User: The target is the putative cytosolic iron-sulfur protein assembly protein CIAO1-like protein from Smittium culicis.

Target sequence: MCKLTEIQVLTGHEGQVWKVRWNPAGDRLLSCSGDKSIRLWAPLNPSILKQIHSPPSRKDSGWTCLFNLDNAHKRAVRHVCFEPTSGQVFASASFDGTCAIWDQNYSKGS

Starting nanobody, numbered sequentially: QVQLQESGGGLVQAGGSLRLSCAASGNILFRFAMGWYRQAPGKEREFVAAINPDGEPHYADSVKGRFTISRDNAKNTVYLQMNSLKPEDTAVYYCASLLYGYWGQGTQVTVSS

Folding the sequences together gives this model.
Amino acid sequence: MCKLTEIQVLTGHEGQVWKVRWNPAGDRLLSCSGDKSIRLWAPLNPSILKQIHSPPSRKDSGWTCLFNLDNAHKRAVRHVCFEPTSGQVFASASFDGTCAIWDQNYSKGS
Amino acid sequence: QVQLQESGGGLVQAGGSLRLSCAASGNILFRFAMGWYRQAPGKEREFVAAINPDGEPHYADSVKGRFTISRDNAKNTVYLQMNSLKPEDTAVYYCASLLYGYWGQGTQVTVSS
Repeated sequence: MCKLTEIQVLTGHEGQVWKVRWNPAGDRLLSCSGDKSIRLWAPLNPSILKQIHSPPSRKDSGWTCLFNLDNAHKRAVRHVCFEPTSGQVFASASFDGTCAIWDQNYSKGS
Repeated sequence: QVQLQESGGGLVQAGGSLRLSCAASGNILFRFAMGWYRQAPGKEREFVAAINPDGEPHYADSVKGRFTISRDNAKNTVYLQMNSLKPEDTAVYYCASLLYGYWGQGTQVTVSS
């Protein structure tokens, strides 16, 4: 018997979602899209996923968008990947002919 | 550098309402999920509500239907409208960026029975 359950559909991208990638710790998801954006997703409270008195529903997973980098590139963003050790830095690649490196530390960006 | 400042707390009778505000410096709040957490004396800090960059709200079960999170991107401010307040809602309320867990000094909310 298959026990696959859809936990949640993550909505917000306004174009094809080309790639998703887990961070090294496995608690964040990065996505990129033909809408030229990059989004980071996470559960609001990871301990919520451990409170199982009844079967989990798709709406009870608690995943949300932590940030939306709209217009990250001038054209579709086709690939993203985390730096493989810390996951603090990630790279993106786009049909605009560029790769970009992004740092999640917002304090440097003011 | 983002600085978060909460306001709007106070003393209110059970069944009453309060509106908390969280003003941020900088023009980046619209790109981040923002939220409210609370901590009652002797208890761990707990999640109350969050709003993501698309304006989609999320709530703890204990506050659903009573609290409403919203944001005004022009004012770089996040709000928490708290209705039908109960003594159990008494706590210090913190505005936070969910990505970094960074939050301000907090604002006291006290609900008398």

Advisor: All the structures and binding changes here are computed, not measured.

User: What does p.Asp54Phe/p.Leu99Ile do to the nanobody?

Advisor: Predicted binding is weaker. In the starting baseline, Asp54 forms a salt bridge with target Arg39, and Leu99 rests against target Phe67. Phenylalanine cannot supply that charge, but the mutant has no reliable pose, so neither swap can be singled out.

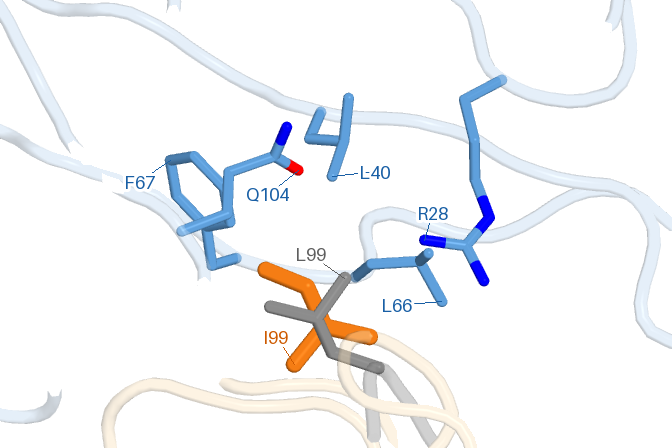
Position 99 in p.Leu99Ile near target Leu66 and Phe67, with the old side chain gray, the new one orange and target residues blue. Dashes in these pictures mark polar contacts in a single prediction; a bond that most other predictions lack is treated as absent in the text.

User: And p.Arg31Tyr/p.Pro53Ser?

Advisor: Predicted binding is about the same. Position 31 loses its backbone hydrogen bond to target Asn68 and its salt bridge to Asp70. The pose moves, and Ser53 hydrogen-bonds to the backbone of target Cys65 and Asn68, perhaps compensating. The baseline stays.

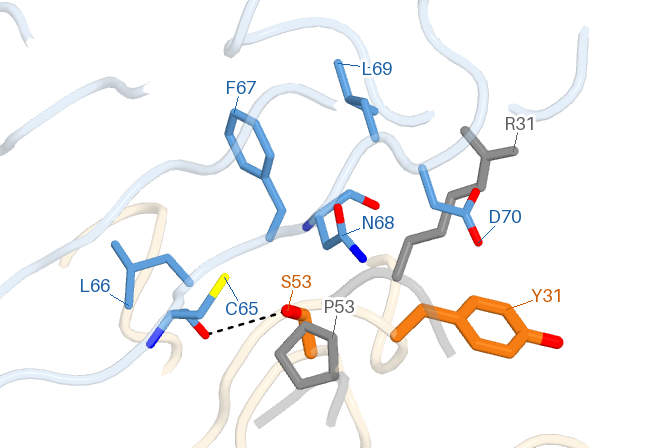
The swaps p.Arg31Tyr/p.Pro53Ser beside target Cys65 through Asp70.

User: What about p.Phe32Leu/p.Ala33Pro?

Advisor: There is little predicted change, and neither is kept. Position 32 lets go of target Phe67. Pro33 still touches target Leu66 but, lacking an amide hydrogen, loses the backbone bond. New framework contacts from Tyr37 and Phe47 may offset this.

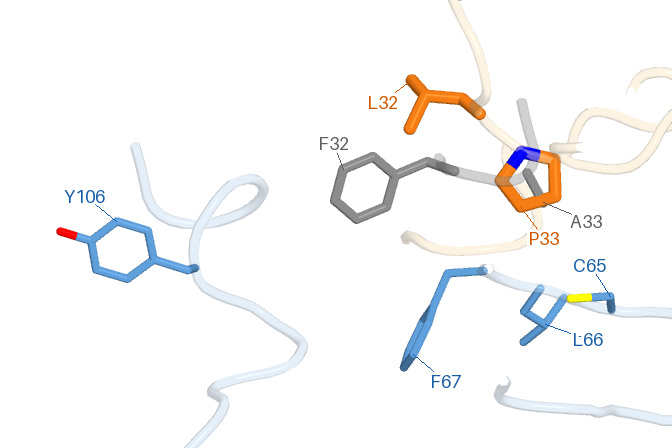
The swaps p.Phe32Leu/p.Ala33Pro near target Leu66 and Phe67.

User: Next is p.Pro53Arg/p.Leu98Pro/p.Leu99Ala/p.Tyr102Arg.

Advisor: Predicted binding is far weaker, with no dependable pose. Pro53 and Leu99 had leaned on target Phe67, and Leu98 on target Leu44, so lost hydrophobic contact is a plausible cause.

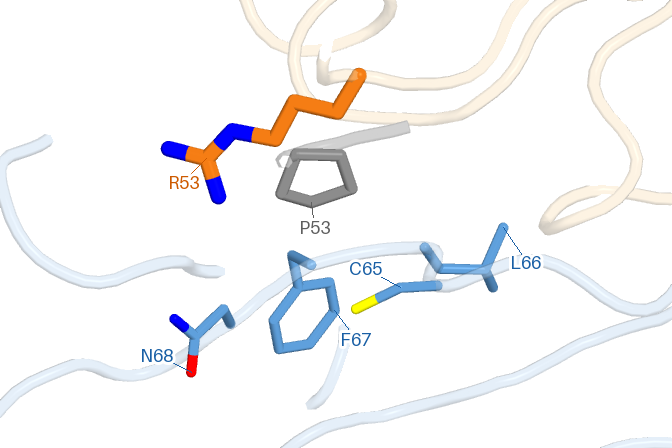
The swap p.Pro53Arg beside target Cys65 through Asn68.

User: How does p.Phe32Val/p.Asn52Leu/p.Asp54Asn/p.Tyr100Ser fare?

Advisor: It binds more weakly in the prediction, and its placement is uncertain. The swaps remove the groups that hydrogen-bond to target Thr64, pair with Arg39 and lie along Gln104 to Tyr106. Their separate effects are unknown.

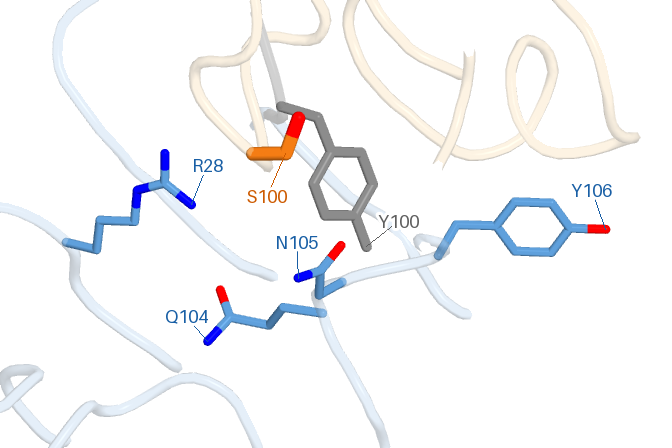
The swap p.Tyr100Ser near target Gln104, Asn105 and Tyr106.

User: And p.Phe30Leu/p.Leu99Tyr?

Advisor: Predicted binding is stronger, making this the baseline. In CDR3, Leu99 reached only target Phe67. Tyr99 also meets target Leu40, Leu66 and Gln104, hydrogen-bonding to the last. A ring with a polar tip seems to suit this mixed surface. Position 30 makes no lasting contact either way, so tyrosine is the likelier cause.

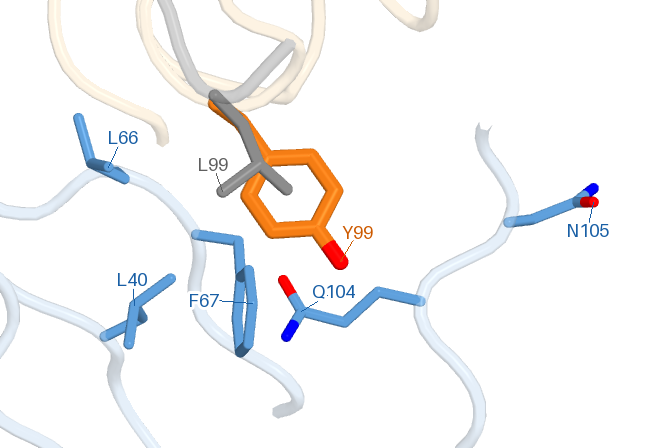
The swap p.Leu99Tyr among target Leu40, Leu66, Phe67 and Gln104.

User: What happens with p.Ala33Val/p.Asn52His?

Advisor: Much weaker binding is predicted, without a trustworthy pose. Ala33 bonds to the backbone of target Leu66, while Asn52 grazes target Thr64 and Cys65. Larger side chains may crowd this strand.

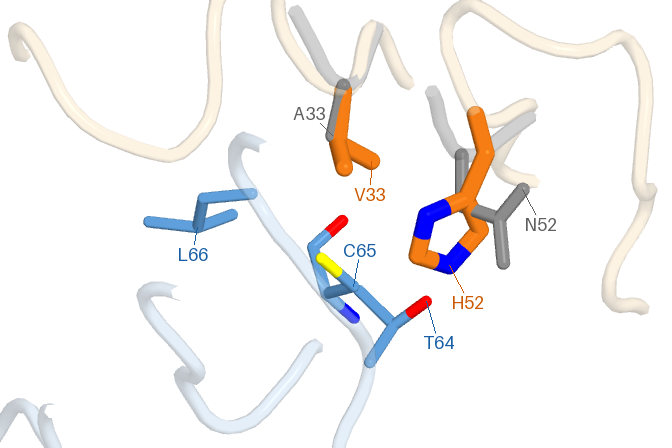
The p.Ala33Val/p.Asn52His mutant overlaid on the baseline pose, by target Thr64 through Leu66.

User: And p.Leu29Arg/p.Pro57Thr?

Advisor: Predicted binding hardly moves. Neither position holds a steady contact with the target before or after, and the baseline stands.

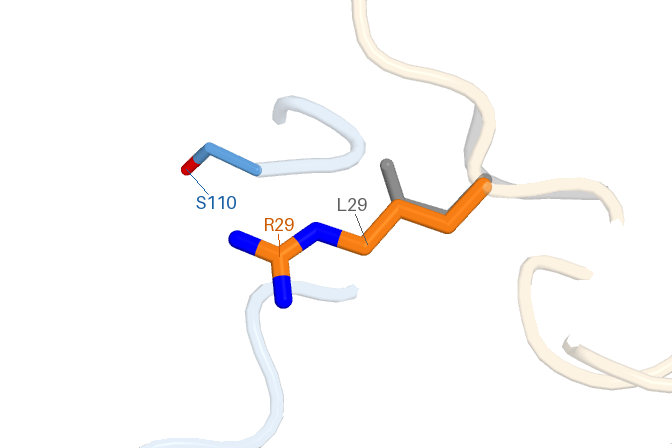
The swap p.Leu29Arg with target Ser110.

User: What about p.Asp54Asn/p.Tyr99Ser/p.Tyr100Trp/p.Tyr102Lys?

Advisor: Predicted binding weakens. Ser99 retains only target Leu66, and Asn54 trades the salt bridge with target Arg39 for hydrogen bonds. Trp100 spreads across target Phe67 and Asp103 to Tyr106, apparently without making up the loss.

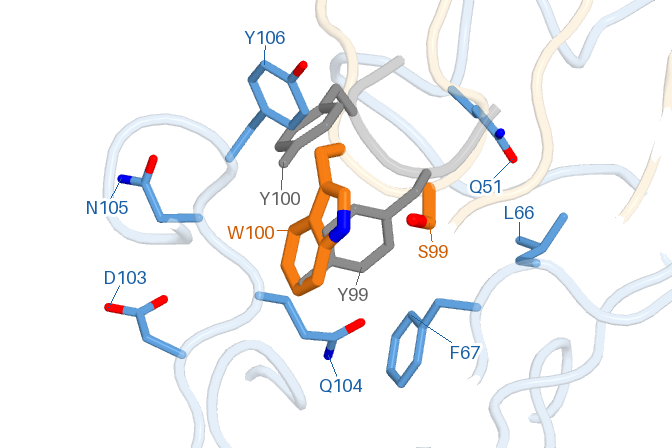
The swaps p.Tyr99Ser/p.Tyr100Trp near target Leu66, Phe67 and Asp103 through Tyr106.

User: Next, p.Phe32Leu/p.Asp54Gly.

Advisor: Predicted binding is far weaker, and no convincing pose emerges. Phe32 had touched target Phe67, but leucine there was tolerated earlier. Suspicion therefore falls on glycine, which cannot pair with target Arg39.

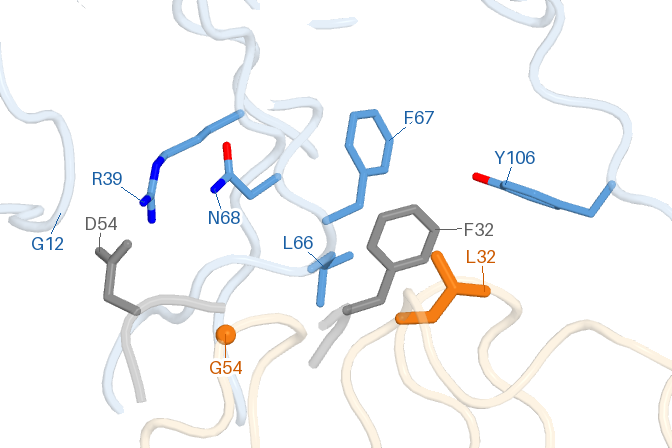
The swaps p.Phe32Leu/p.Asp54Gly with target Arg39, Leu66 and Phe67.

User: And p.Asp54Arg/p.Tyr102Leu?

Advisor: This mutant is predicted to bind much more weakly, with its pose unresolved. Tyr102 only brushed the target, whereas Arg54 would put a positive charge beside target Arg39, probably replacing attraction with repulsion.

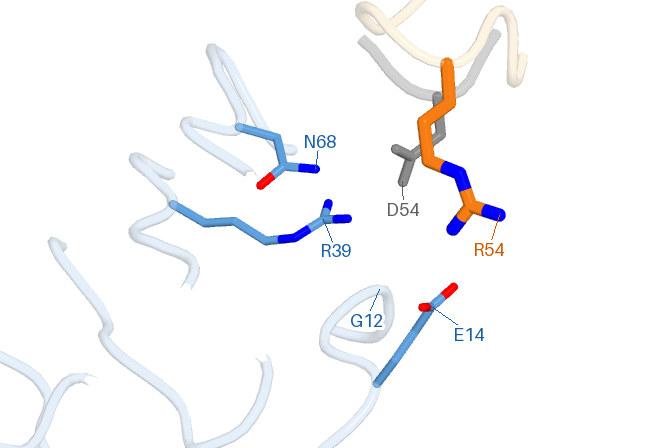
The swap p.Asp54Arg overlaid on the baseline pose, near target Glu14 and Arg39.

User: How about p.Ala33Leu/p.Ala50Ile/p.Pro53Val/p.Tyr99His?

Advisor: Weaker binding is predicted. Leu33 keeps the backbone bond to target Leu66, and Ile50 adds target Leu49. However, Val53 and His99 both lose target Leu66, and His99 also gives up target Leu40 and Gln104, which may matter most.

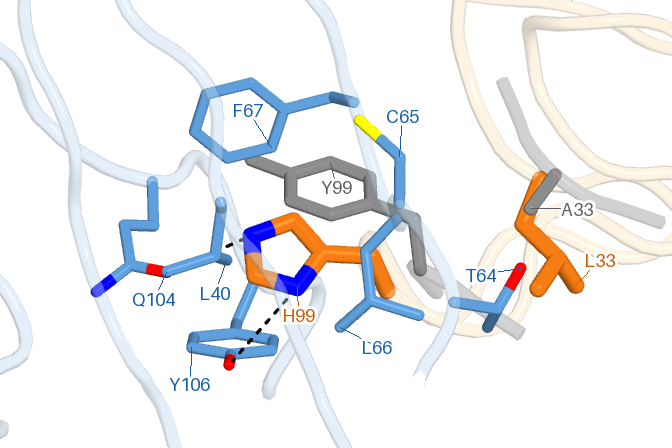
The swaps p.Ala33Leu/p.Tyr99His near target Leu40, Leu66, Phe67 and Gln104.

User: And p.Phe32Pro/p.Ala33Val/p.Asp54Glu/p.Tyr102Arg?

Advisor: Predicted binding is far weaker, although Glu54 preserves the salt bridge to target Arg39 and Val33 the bond to target Leu66. Pro32 only skims target Phe67, and the shifted nanobody loses contacts with target Leu44 and Thr64. The contacts do not identify a culprit.

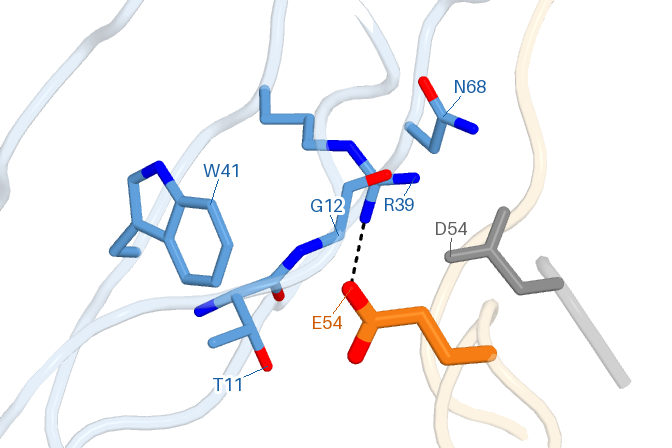
The swap p.Asp54Glu near target Gly12 and Arg39.

User: What does p.Ala33Leu/p.Asp54Leu do?

Advisor: It weakens predicted binding. Leu33 holds target Leu66 and adds Thr64. Leu54 settles against target Gly12 and Trp41, seemingly a poor exchange for the salt bridge.

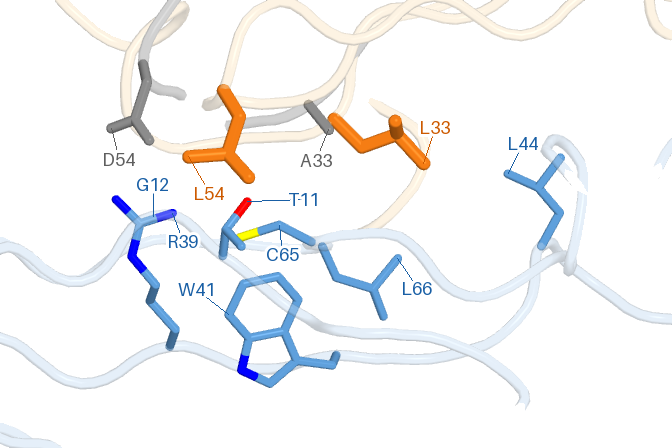
The swaps p.Ala33Leu/p.Asp54Leu with target Gly12, Arg39, Trp41 and Leu66.

User: And p.Ala33Tyr/p.Tyr99Thr?

Advisor: Predicted binding becomes far weaker, leaving no credible pose. Both positions touched target Leu66. Tyrosine may be too bulky at 33, and threonine too short to span target Leu40 to Gln104.

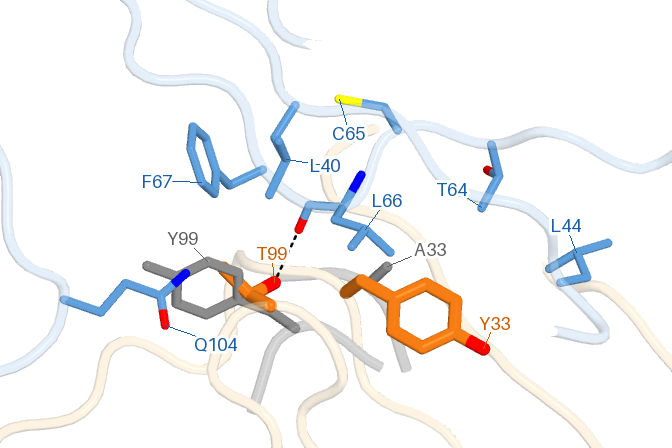
The swaps p.Ala33Tyr/p.Tyr99Thr near target Leu40, Leu66, Phe67 and Gln104.

User: What about p.Leu29Arg/p.Glu56Ile/p.His58Tyr/p.Gly101Asp?

Advisor: Stronger binding is predicted, and this becomes the baseline. In a shifted pose, Arg29 hydrogen-bonds to the backbone of target Asp70 and Asn71, while Leu30 reaches target Phe67 and Leu69. Tyr58 keeps histidine's contact with target Leu44 and bond to Thr64. Positions 56 and 101 remain clear of the target. Arg29 made no such contacts earlier, so the gain may depend on the combination.

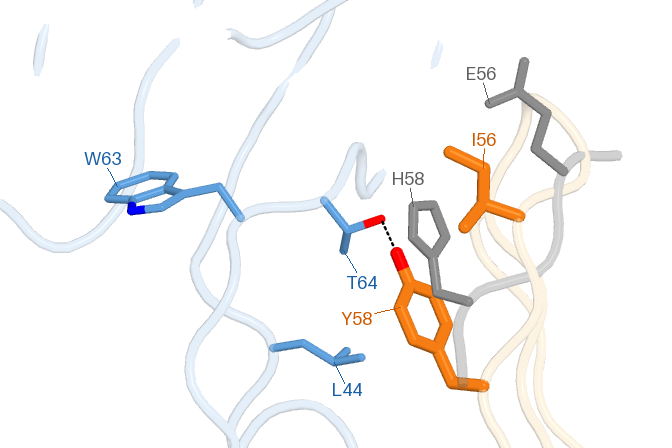
The swaps p.Glu56Ile/p.His58Tyr near target Leu44, Trp63 and Thr64.

User: Next is p.Pro53Thr/p.Tyr100Gln.

Advisor: Predicted binding is much weaker. Thr53 touches target Cys65, Phe67 and Asn68 just as proline did. Gln100 loses target Phe67 and the backbone bond to target Lys50, and framework Tyr37 leaves target Leu49. That rearrangement may be the cost.

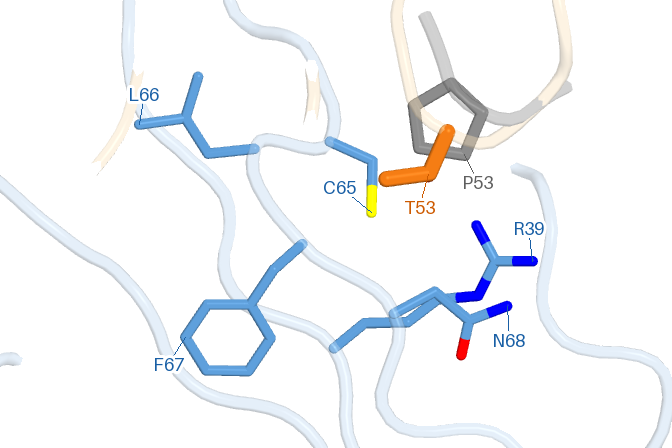
The swap p.Pro53Thr beside target Cys65, Phe67 and Asn68.

User: And p.Phe32Leu/p.Tyr100Ser?

Advisor: Predicted binding is stronger, and both swaps are kept. Leu32, like phenylalanine, only grazes target Leu66 and Phe67. Ser100 gives up target Phe67 and Gln104 but keeps the backbone bond to target Lys50, and Tyr102 gains target Ser107. These contacts do not clearly explain the improvement. Both swaps appeared in weaker mutants, so context seems to matter.

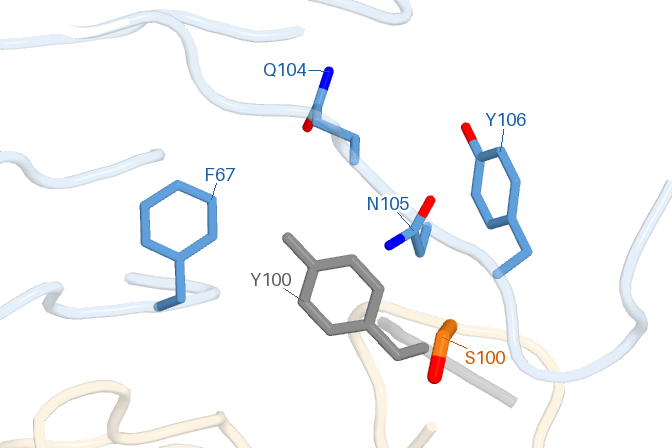
The swap p.Tyr100Ser near target Phe67 and Gln104 through Tyr106.

User: Which design is best overall?

Advisor: That last mutant, p.Leu29Arg/p.Phe30Leu/p.Phe32Leu/p.Glu56Ile/p.His58Tyr/p.Leu99Tyr/p.Tyr100Ser/p.Gly101Asp relative to the start. Its predicted binding is far stronger than the original's, with a confidently modelled interface.

Final sequence: QVQLQESGGGLVQAGGSLRLSCAASGNIRLRLAMGWYRQAPGKEREFVAAINPDGIPYYADSVKGRFTISRDNAKNTVYLQMNSLKPEDTAVYYCASLYSDYWGQGTQVTVSS

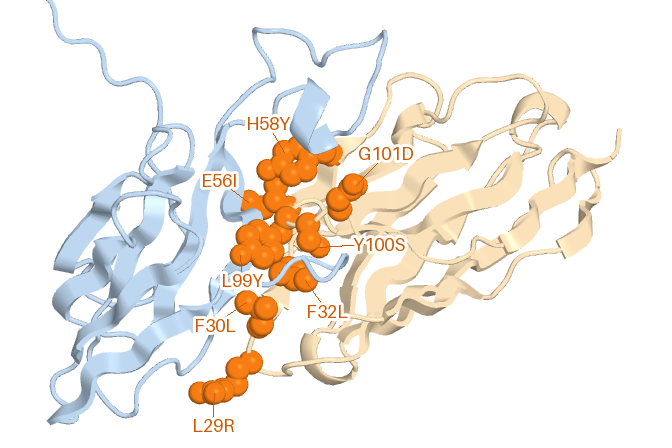
The final complex, with the target pale blue, the nanobody pale orange and side chains that differ from the start as orange spheres.

User: What does this target want from a binder?

Advisor: The predictions favor a binder that follows the target from Thr64 to Asn71. Binder Arg29, Arg31 and Ala33 pair with its backbone, Leu30 and Pro53 supply nonpolar contact around target Phe67, and Asn52 and Tyr58 hydrogen-bond to target Thr64.

They also favor tyrosine at binder position 99, covering target Leu40, Leu66 and Phe67 while bonding to Gln104, and aspartate at 54, opposite target Arg39. Binder Tyr37, Phe47 and Leu98 offer aromatic or hydrophobic surfaces to target Ile48 through Gln51. Position 100 can be small, since its backbone holds target Lys50.

They argue against replacing binder Asp54 or Tyr99, or putting valine, leucine or tyrosine at 33. Every such mutant has weaker predicted binding, though each also carries other swaps.